# A nanobody against a bacterial ester cyclase

The target is a bacterial ester cyclase, or possibly one domain of it: MRTFHALTLQPNFRNAGKICFHPIAALGTQGDDMKSAREVVLAWIDALNNRDAEAIAVLCHEDVVNLQMPIGDPSIGRPAMLEHFPRLFNAFPDCRVRSLQLLEDNEWAILEWELTGTWQGMFFGHQPNGHSIKVRGCEIFQVANGMIKSQRGYWDKATWFGQLGIPLE

The starting nanobody, numbered sequentially rather than by an antibody scheme: EVQLQASGGGLVQPGGSLRLSCAASGIIIRFYVMSWYRQAPGKQREVVATINRKGKTKYQDSVEGRFTISRDMAKNTVYLQMNSLKPEDTAVYFCNALDIDGIITHYWGQGTQVTVSS

Backbone model:
């Protein structure tokens, strides 16, 4: 999977023959282009694949909302990201997200992802059994001012938990 | 129109208590994740306490054990009981309703000032 794409995309994004005006051009900002929704998601993928929860957290607004639909209860605020991702990384220390498709429309990005990993740490109160996962999902990101404002994940809980051999309840 | 009317702030000595209220109209709070945020001068707004639609609460580490978020469904009102107040709790406090059933949307109330000084 790819390294942090901001470097690869910045030339294309900043300047592929276009003059880019930033929101501060009523107030103007020329030196620091805001990262696009695509660039932020690529950075998020890279941070996750390096199991770097701090790198993920700095991509997020202070009031970020991460809503994983199968869980139903949102994680709210940047500190919650620093709790959520380490638990995931502990459960699946070799986890890897692969981008199957990444679509962008202004502040929105949609990532169709595939997550693989080996179950090696506590997950939803269950002891690991070393089973592997290969789960697909879709993540909708809203990016405002170059940072993740909200993140909504859709994935099949029956597939993930079924691969692990744990009950849905 | 969604309106969140926060009140109950004021000046209090260290160790004192205050109860903030957030009266909601235009929504039924049962269907929203309700939160209190605060913003101290020169700092970013931060979530302090959250109560989800099932009534489960979460707190920022610095206030856990001192602050309690609660709801009154009949009055469509959210409360923040703040005990053992410290100077670092000085901030403008904001009520927030979070809609997670559509586009994830924060609704903000007007702030209420809490000042803790000796």
């Amino acid at each position: 999977m790819r390294t942090f794409h901001a470097l690869t995309l910045q030339p294309n994004f900043r300047n592929a023959g276009k003059i880019c005006f930033h929101p501060i051009a009523a107030l103007g900002t020329q030196g620091d282009d805001m990262k696009s929704a695509r660039e932020v998601v690529l950075a998020w993928i890279d941070a996750l694949n390096n199991r770097d929860a701090e790198a993920i957290a700095v991509l997020c607004h202070e009031d970020v909302v991460n809503l994983q639909m199968p869980i139903g209860d949102p994680s709210i605020g940047r500190p919650a990201m620093l709790e959520h991702f380490p638990r995931l990384f502990n459960a699946f220390p070799d986890c890897r997200v692969r981008s199957l498709q990444l679509l962008e429309d202004n502040e929105w990005a949609i990532l169709e992802w595939e997550l693989t990993g080996t179950w090696q740490g506590m997950f939803f109160g269950h002891q690991p059994n070393g089973h592997s996962i290969k789960v697909r999902g879709c993540e909708i990101f809203q990016v405002a001012n170059g940072m993740i404002k909200s993140q909504r994940g859709y994935w099949d809980k029956a597939t993930w938990f079924g691969q692990l051999g744990i009950p849905l309840e | 129109e969604v309106q969140l009317q926060a009140s109950g702030g004021g000046l209090v000595q260290p160790g004192g208590s205050l109860r903030l209220s957030c009266a909601a109209s235009g929504i039924i709070i049962r269907f929203y994740v309700m939160s209190w945020y605060r913003q101290a001068p020169g700092k970013q707004r931060e979530v302090v306490a959250t109560i989800n639609r099932k009534g489960k609460t979460k707190y920022q580490d610095s206030v856990e054990g001192r602050f309690t978020i609660s709801r009154d469904m009949a009055k469509n009102t959210v409360y923040l009981q703040m005990n053992s107040l410290k100077p670092e709790d000085t901030a403008v406090y904001f009520c927030n309703a979070l809609d997670i059933d559509g586009i994830i949307t924060h609704y903000w109330g007007q702030g209420t000032q809490v000042t803790v000084s000796s």

All structures and effects on binding described here are computed, not measured, and may be mistaken.

## CDR3 and the target's strands

The first mutant, G102Y+I104D, scores far below the starting design, which remains the baseline. Originally, binder I104 lies against target V65, L67, S150 and R152, while the backbone of binder G102 hydrogen-bonds to that same arginine. The mutant has no reliably predicted pose. Burying a charge against nonpolar side chains is a plausible cause, though the tyrosine may also contribute.

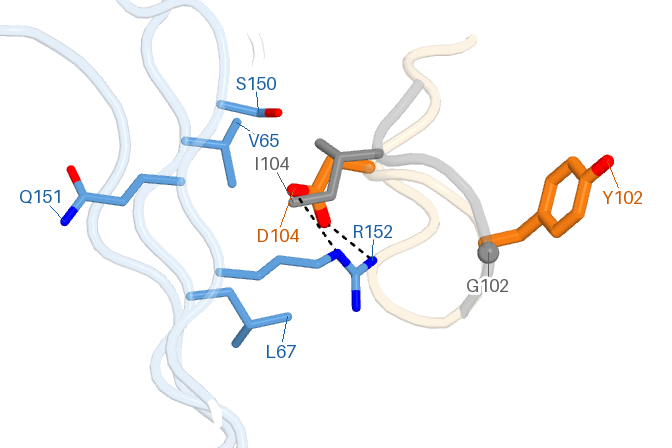
I104D and G102Y near target V65, L67, S150 and R152, with old side chains gray, new ones orange and target residues blue. Only one of the repeated predictions is pictured each time, with dashes for its possible hydrogen bonds; the text follows the consensus of the predictions, so the two can differ.

S35K+I100V also comes out far behind in the prediction. In the baseline, binder S35 grazes target I76, and binder I100 rests on target L67 and P74. The mutant cannot be placed with confidence, perhaps because lysine crowds the interface or valine reaches less far.

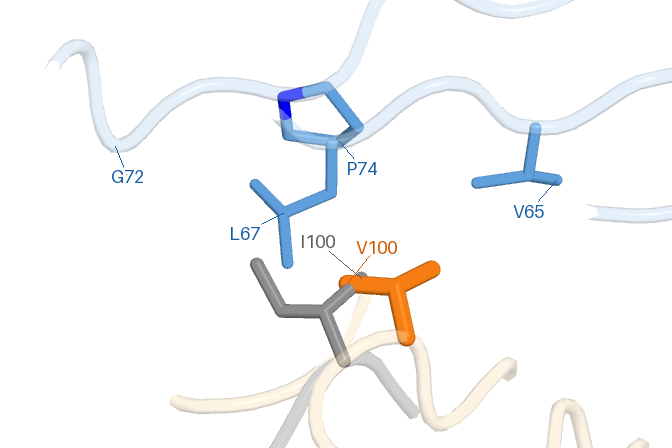
I100V beside target V65, L67, G72 and P74.

I103R+H106Q scores above the starting design and becomes the baseline. Arginine lies against target W108, as isoleucine did, and glutamine keeps histidine's hydrogen bond to the backbone of target D63 without its packing there. Binder V33 and N52 also lose packing, on target P74 and D73 respectively. These contacts do not explain the gain.

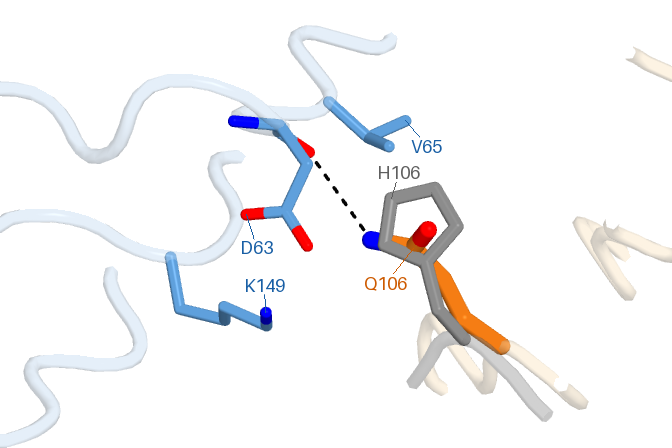
H106Q with target D63, V65 and K149.

With I28D+I104L, the design comes out ahead in the prediction, and both substitutions are carried forward. Binder position 28 has no lasting target contact before or after. In the baseline, I104 meets target V65, S150 and R152; leucine also reaches target L67, while binder I100 loses its packing there. Leucine may fit this patch better, although its effect cannot be separated from that of I28D.

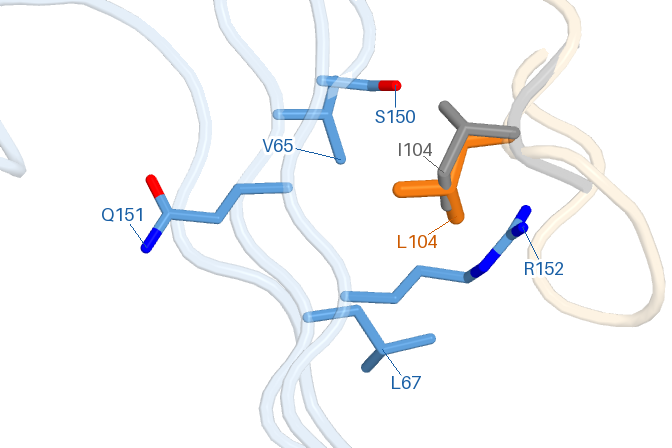
I104L against target V65, L67, S150 and R152.

G102L+L104Q falls far behind the new baseline in the prediction. No dependable pose remains to show what becomes of the glycine's bond to target R152 or the leucine's packing. Glutamine is uncharged, so polarity alone may be unwelcome over target V65 and L67, but added bulk at binder position 102 could also matter.

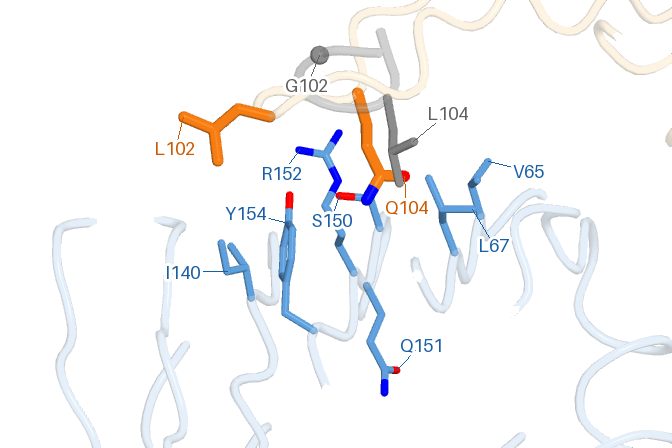
L104Q and G102L near target V65, L67, S150 and R152.

G102E+L104I scores below the baseline. Glutamate only brushes target R152, with no salt bridge to replace glycine's backbone hydrogen bond. Isoleucine keeps most of leucine's contacts but leaves target L67 to binder I100. Retaining a nonpolar side chain at 104 may limit the damage.

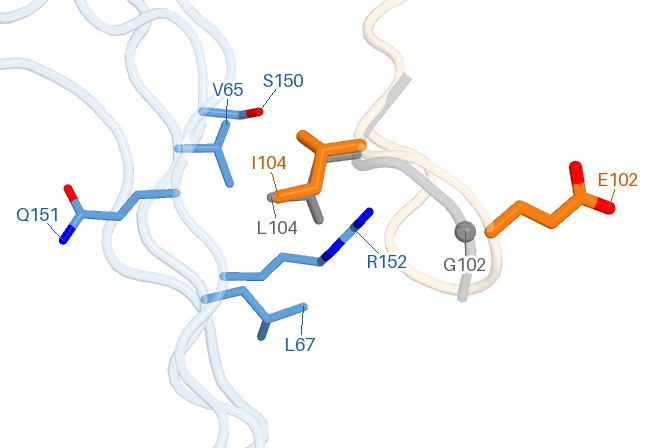
L104I and G102E beside target V65, L67, S150 and R152.

## The target's P74 loop and neighboring strands

T50Y+L98Y comes out far behind in the prediction. Binder T50 hardly reaches target I76, whereas Y50 presses against it and hydrogen-bonds to the backbone of target P74 and I76. Binder Y98, however, keeps only target V65, giving up leucine's contacts with P74 and I76.

The pose also shifts: binder L104 leaves target V65 and L67, binder Q44 loses its bond to target R78, and binder E46 approaches the like-charged target E62. The rings seem too bulky together, costing more than the new bonds return.

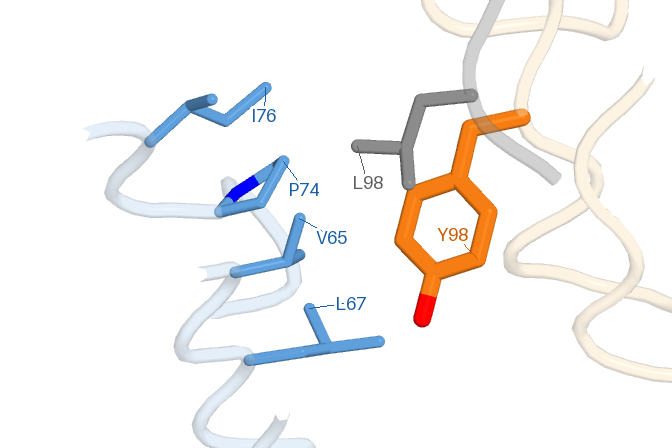
L98Y among target V65, L67, P74 and I76.

G102E+R103P scores far below the baseline. Binder position 102 loses its bond to target R152, and proline gives up arginine's packing on target W108. Along the loop, binder L98, L104 and Q106 lose contacts with target I76, L67 and D63 respectively, suggesting that the constrained backbone distorts CDR3.

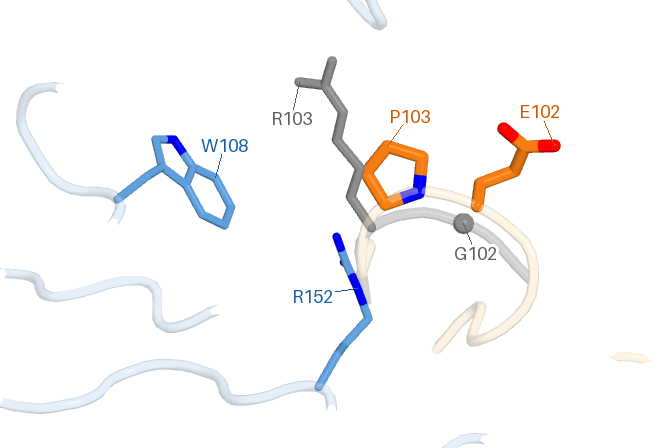
R103P and G102E near target W108 and R152.

N52L+G102D comes out about level with the baseline and is not kept. Binder position 52 trades a hydrogen bond to target D73 for packing on D73 and P74, and binder I100 regains target L67. Meanwhile, binder positions 102 and 106 lose their hydrogen bonds to target R152 and D63. The gains and losses may cancel.

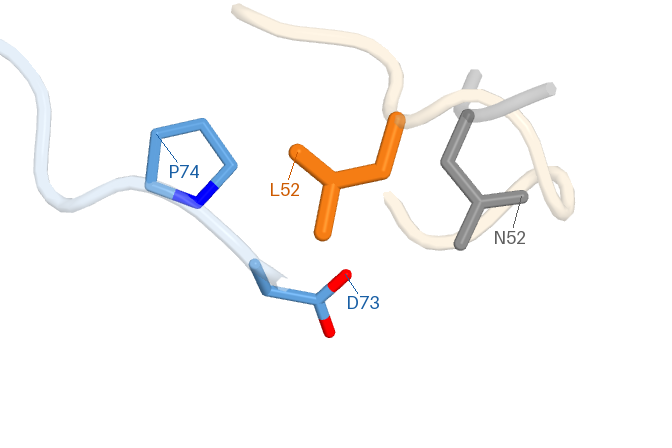
N52L against target D73 and P74.

For V33P+I100P, the prediction puts the mutant far behind. Binder P33 sits more closely on target P74 than valine did, while position 100 touches the target only lightly before and after. In the binder's framework, Q44 loses its bond to target R78 and V47 leaves target I76, so the prolines may alter how the whole nanobody sits.

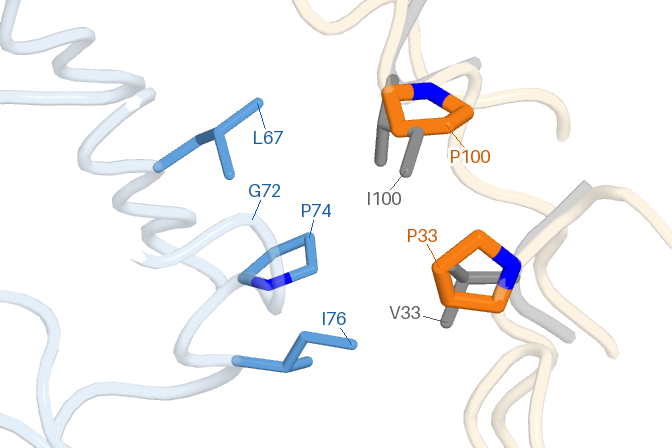
V33P and I100P with target L67, G72, P74 and I76.

G102E+L104D scores far below the baseline. Acids replace both the glycine that bonds to target R152 and the leucine that covers target V65 and L67, and the pose becomes uncertain. Any attraction to the arginine appears insufficient to pay for stripping water from a carboxylate.

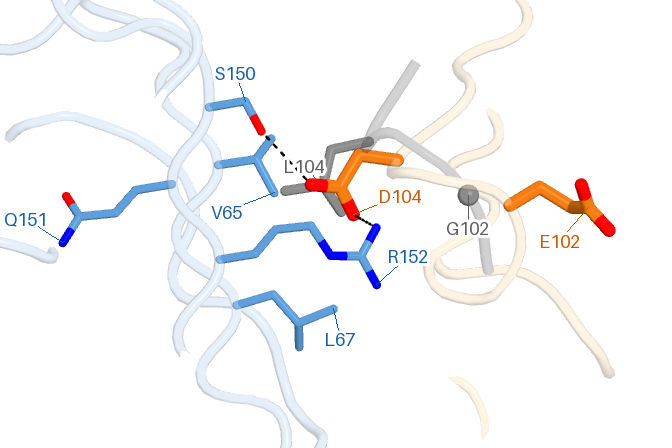
L104D and G102E near target V65, L67, S150 and R152.

L98T+L104E likewise comes out far behind in the prediction. The baseline's leucines together span target V65, L67, P74 and I76, and their polar replacements yield no trustworthy pose. The loss of this nonpolar cover is the likely reason.

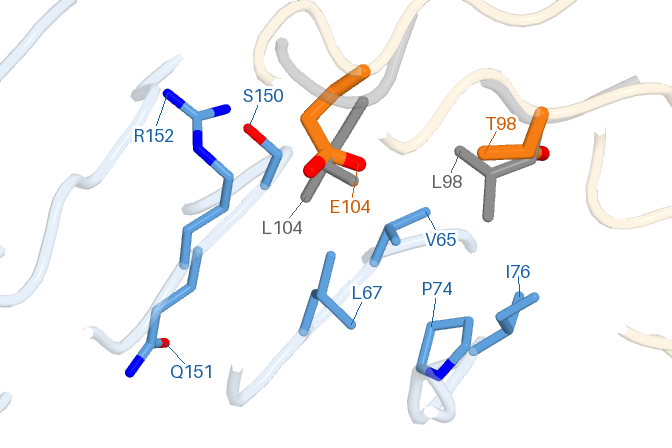
L104E and L98T beside target V65, L67, P74, I76 and R152.

N52F+L98I scores above the baseline and takes its place. Phenylalanine exchanges asparagine's hydrogen bond to target D73 for packing on D73 and P74. Isoleucine keeps target V65 and I76 but releases P74. Elsewhere, binder K58 gains a salt bridge to target E83, and binder Q106 settles against target V65. Aromatic rings often pair well with proline, which may help here, but neither substitution is tested alone.

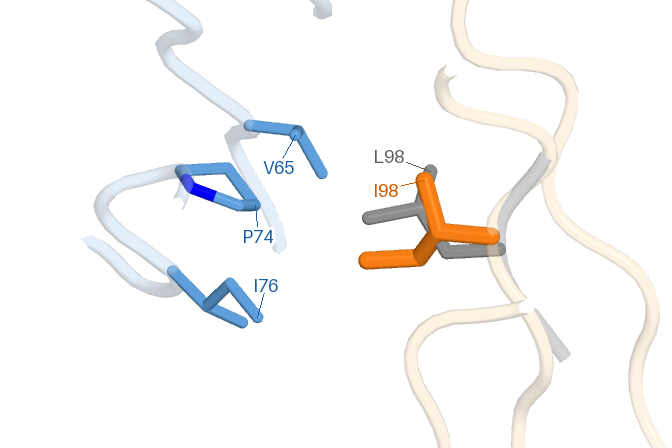
L98I with target V65, P74 and I76.

## The patch around target V65, K149 and R152

V33I+L104E comes out far behind this baseline in the prediction. Binder position 33 stays on target P74. Glutamate forms a salt bridge with target R152, yet of leucine's packing it preserves only that on target V65. Binder R103 and Q106 also lose packing, and binder D61 nears the like-charged target E83. The salt bridge appears a poor exchange for a nonpolar fit.

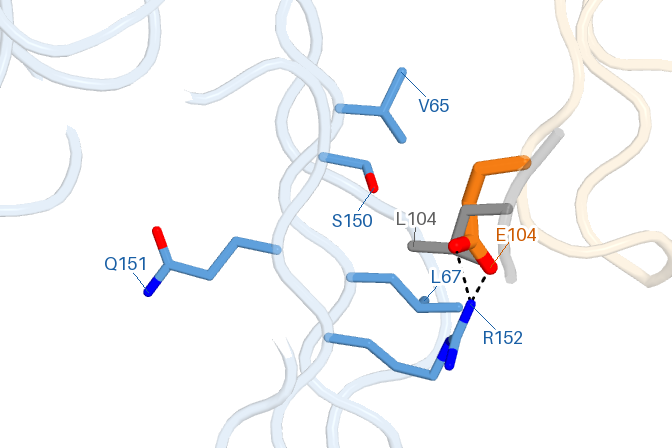
L104E against target V65, L67, S150 and R152.

R103Y+Q106R scores below the baseline. Tyrosine abandons target W108 and merely skims target S150 and R152. Binder R106 keeps glutamine's contacts and adds packing and a hydrogen bond to the backbone of target K149, but brings its positive charge close to that lysine. Repulsion and the lost tryptophan contact may outweigh the additions.

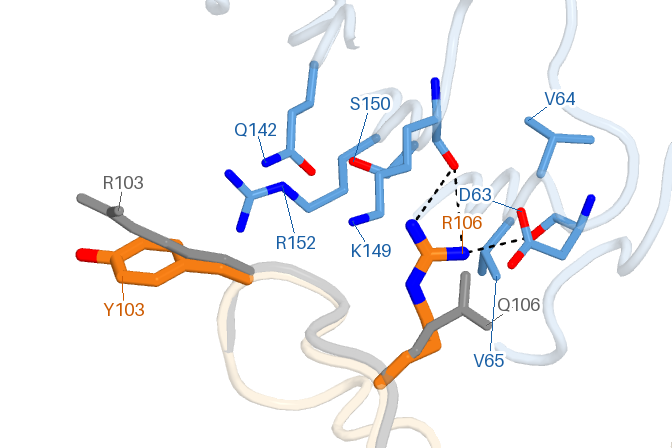
Q106R and R103Y near target D63, V65, K149, S150 and R152.

With S35K+L104R, the design falls far behind in the prediction. Long, positive side chains replace a serine that lightly touches target I76 and a leucine seated beside target R152, and no pose is convincing. Crowding or charge repulsion could be responsible.

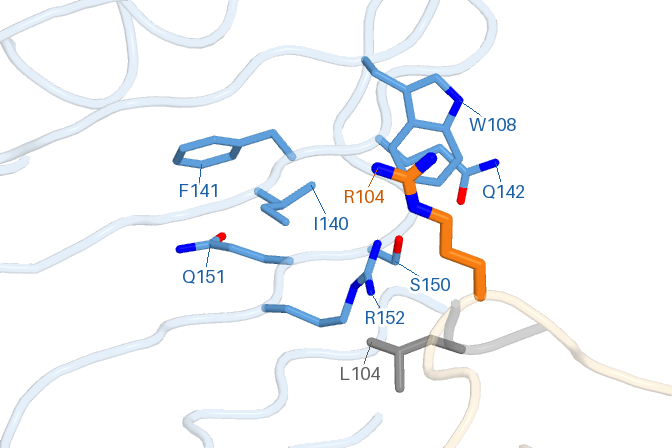
L104R laid onto the earlier design's pose, near target W108, I140, S150 and R152.

R103H+L104F scores far below the baseline. Phenylalanine meets the same target residues as leucine, but histidine loses target W108 and finds no steady partner. Binder Q106 slips off target V65, and binder D61 approaches target E83. The larger ring may displace its neighbors, although R103H could equally be at fault.

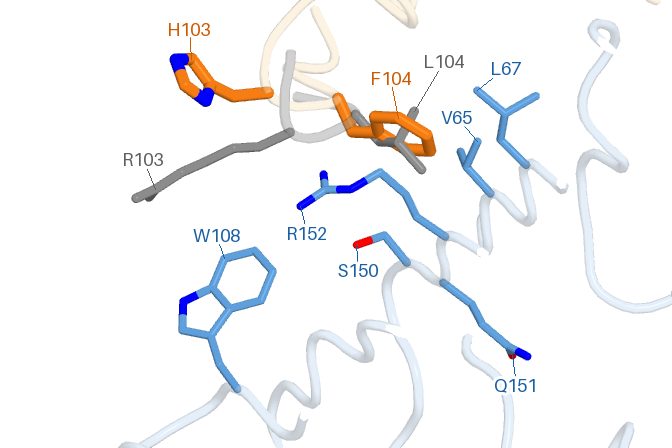
L104F and R103H with target V65, L67, W108, S150 and R152.

## The interface as a whole

The best design is the N52F+L98I mutant, which in full carries I28D+N52F+L98I+I103R+I104L+H106Q. It scores far above the starting nanobody, and its interface is predicted with confidence.

Its sequence: EVQLQASGGGLVQPGGSLRLSCAASGIDIRFYVMSWYRQAPGKQREVVATIFRKGKTKYQDSVEGRFTISRDMAKNTVYLQMNSLKPEDTAVYFCNAIDIDGRLTQYWGQGTQVTVSS

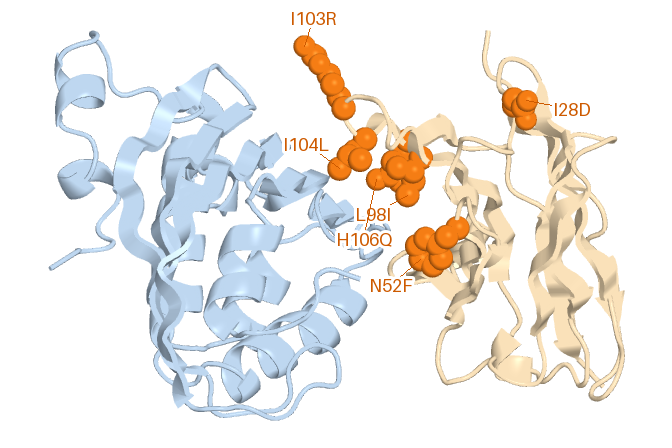
The whole final complex, with the target pale blue, the binder pale orange and side chains that differ from the start as orange spheres.

The predictions favor a nonpolar center of moderate bulk, although every substitution comes paired and the preferences of single positions are therefore inferred. Binder L104 covers target V65, L67, S150 and R152, with isoleucine a workable alternative. Isoleucine or leucine at binder position 98 extends that cover to target I76. Binder V33, I100 and F52 gather around target P74, where packing from position 52 seems able to replace a hydrogen bond.

Around this center, the favored design keeps R103 against target W108 and Q106 bonded to the backbone of target D63. Glycine is the safest choice at binder position 102, though aspartate is tolerated alongside N52L. Binder R45 and K58 form salt bridges with target D63 and E83, binder Q44 bonds to target R78, and the binder's own Y37 and W108 lie against target D63.

The predictions disfavor mutants with polar, charged or aromatic residues at binder position 104, paired tyrosines at 50 and 98, lysine at 35, prolines at 33 and 100 or at 103, or a positive charge beside target K149. Above all, they favor preserving the aliphatic fit over target V65, L67 and I76, even when giving it up would gain a hydrogen bond or salt bridge.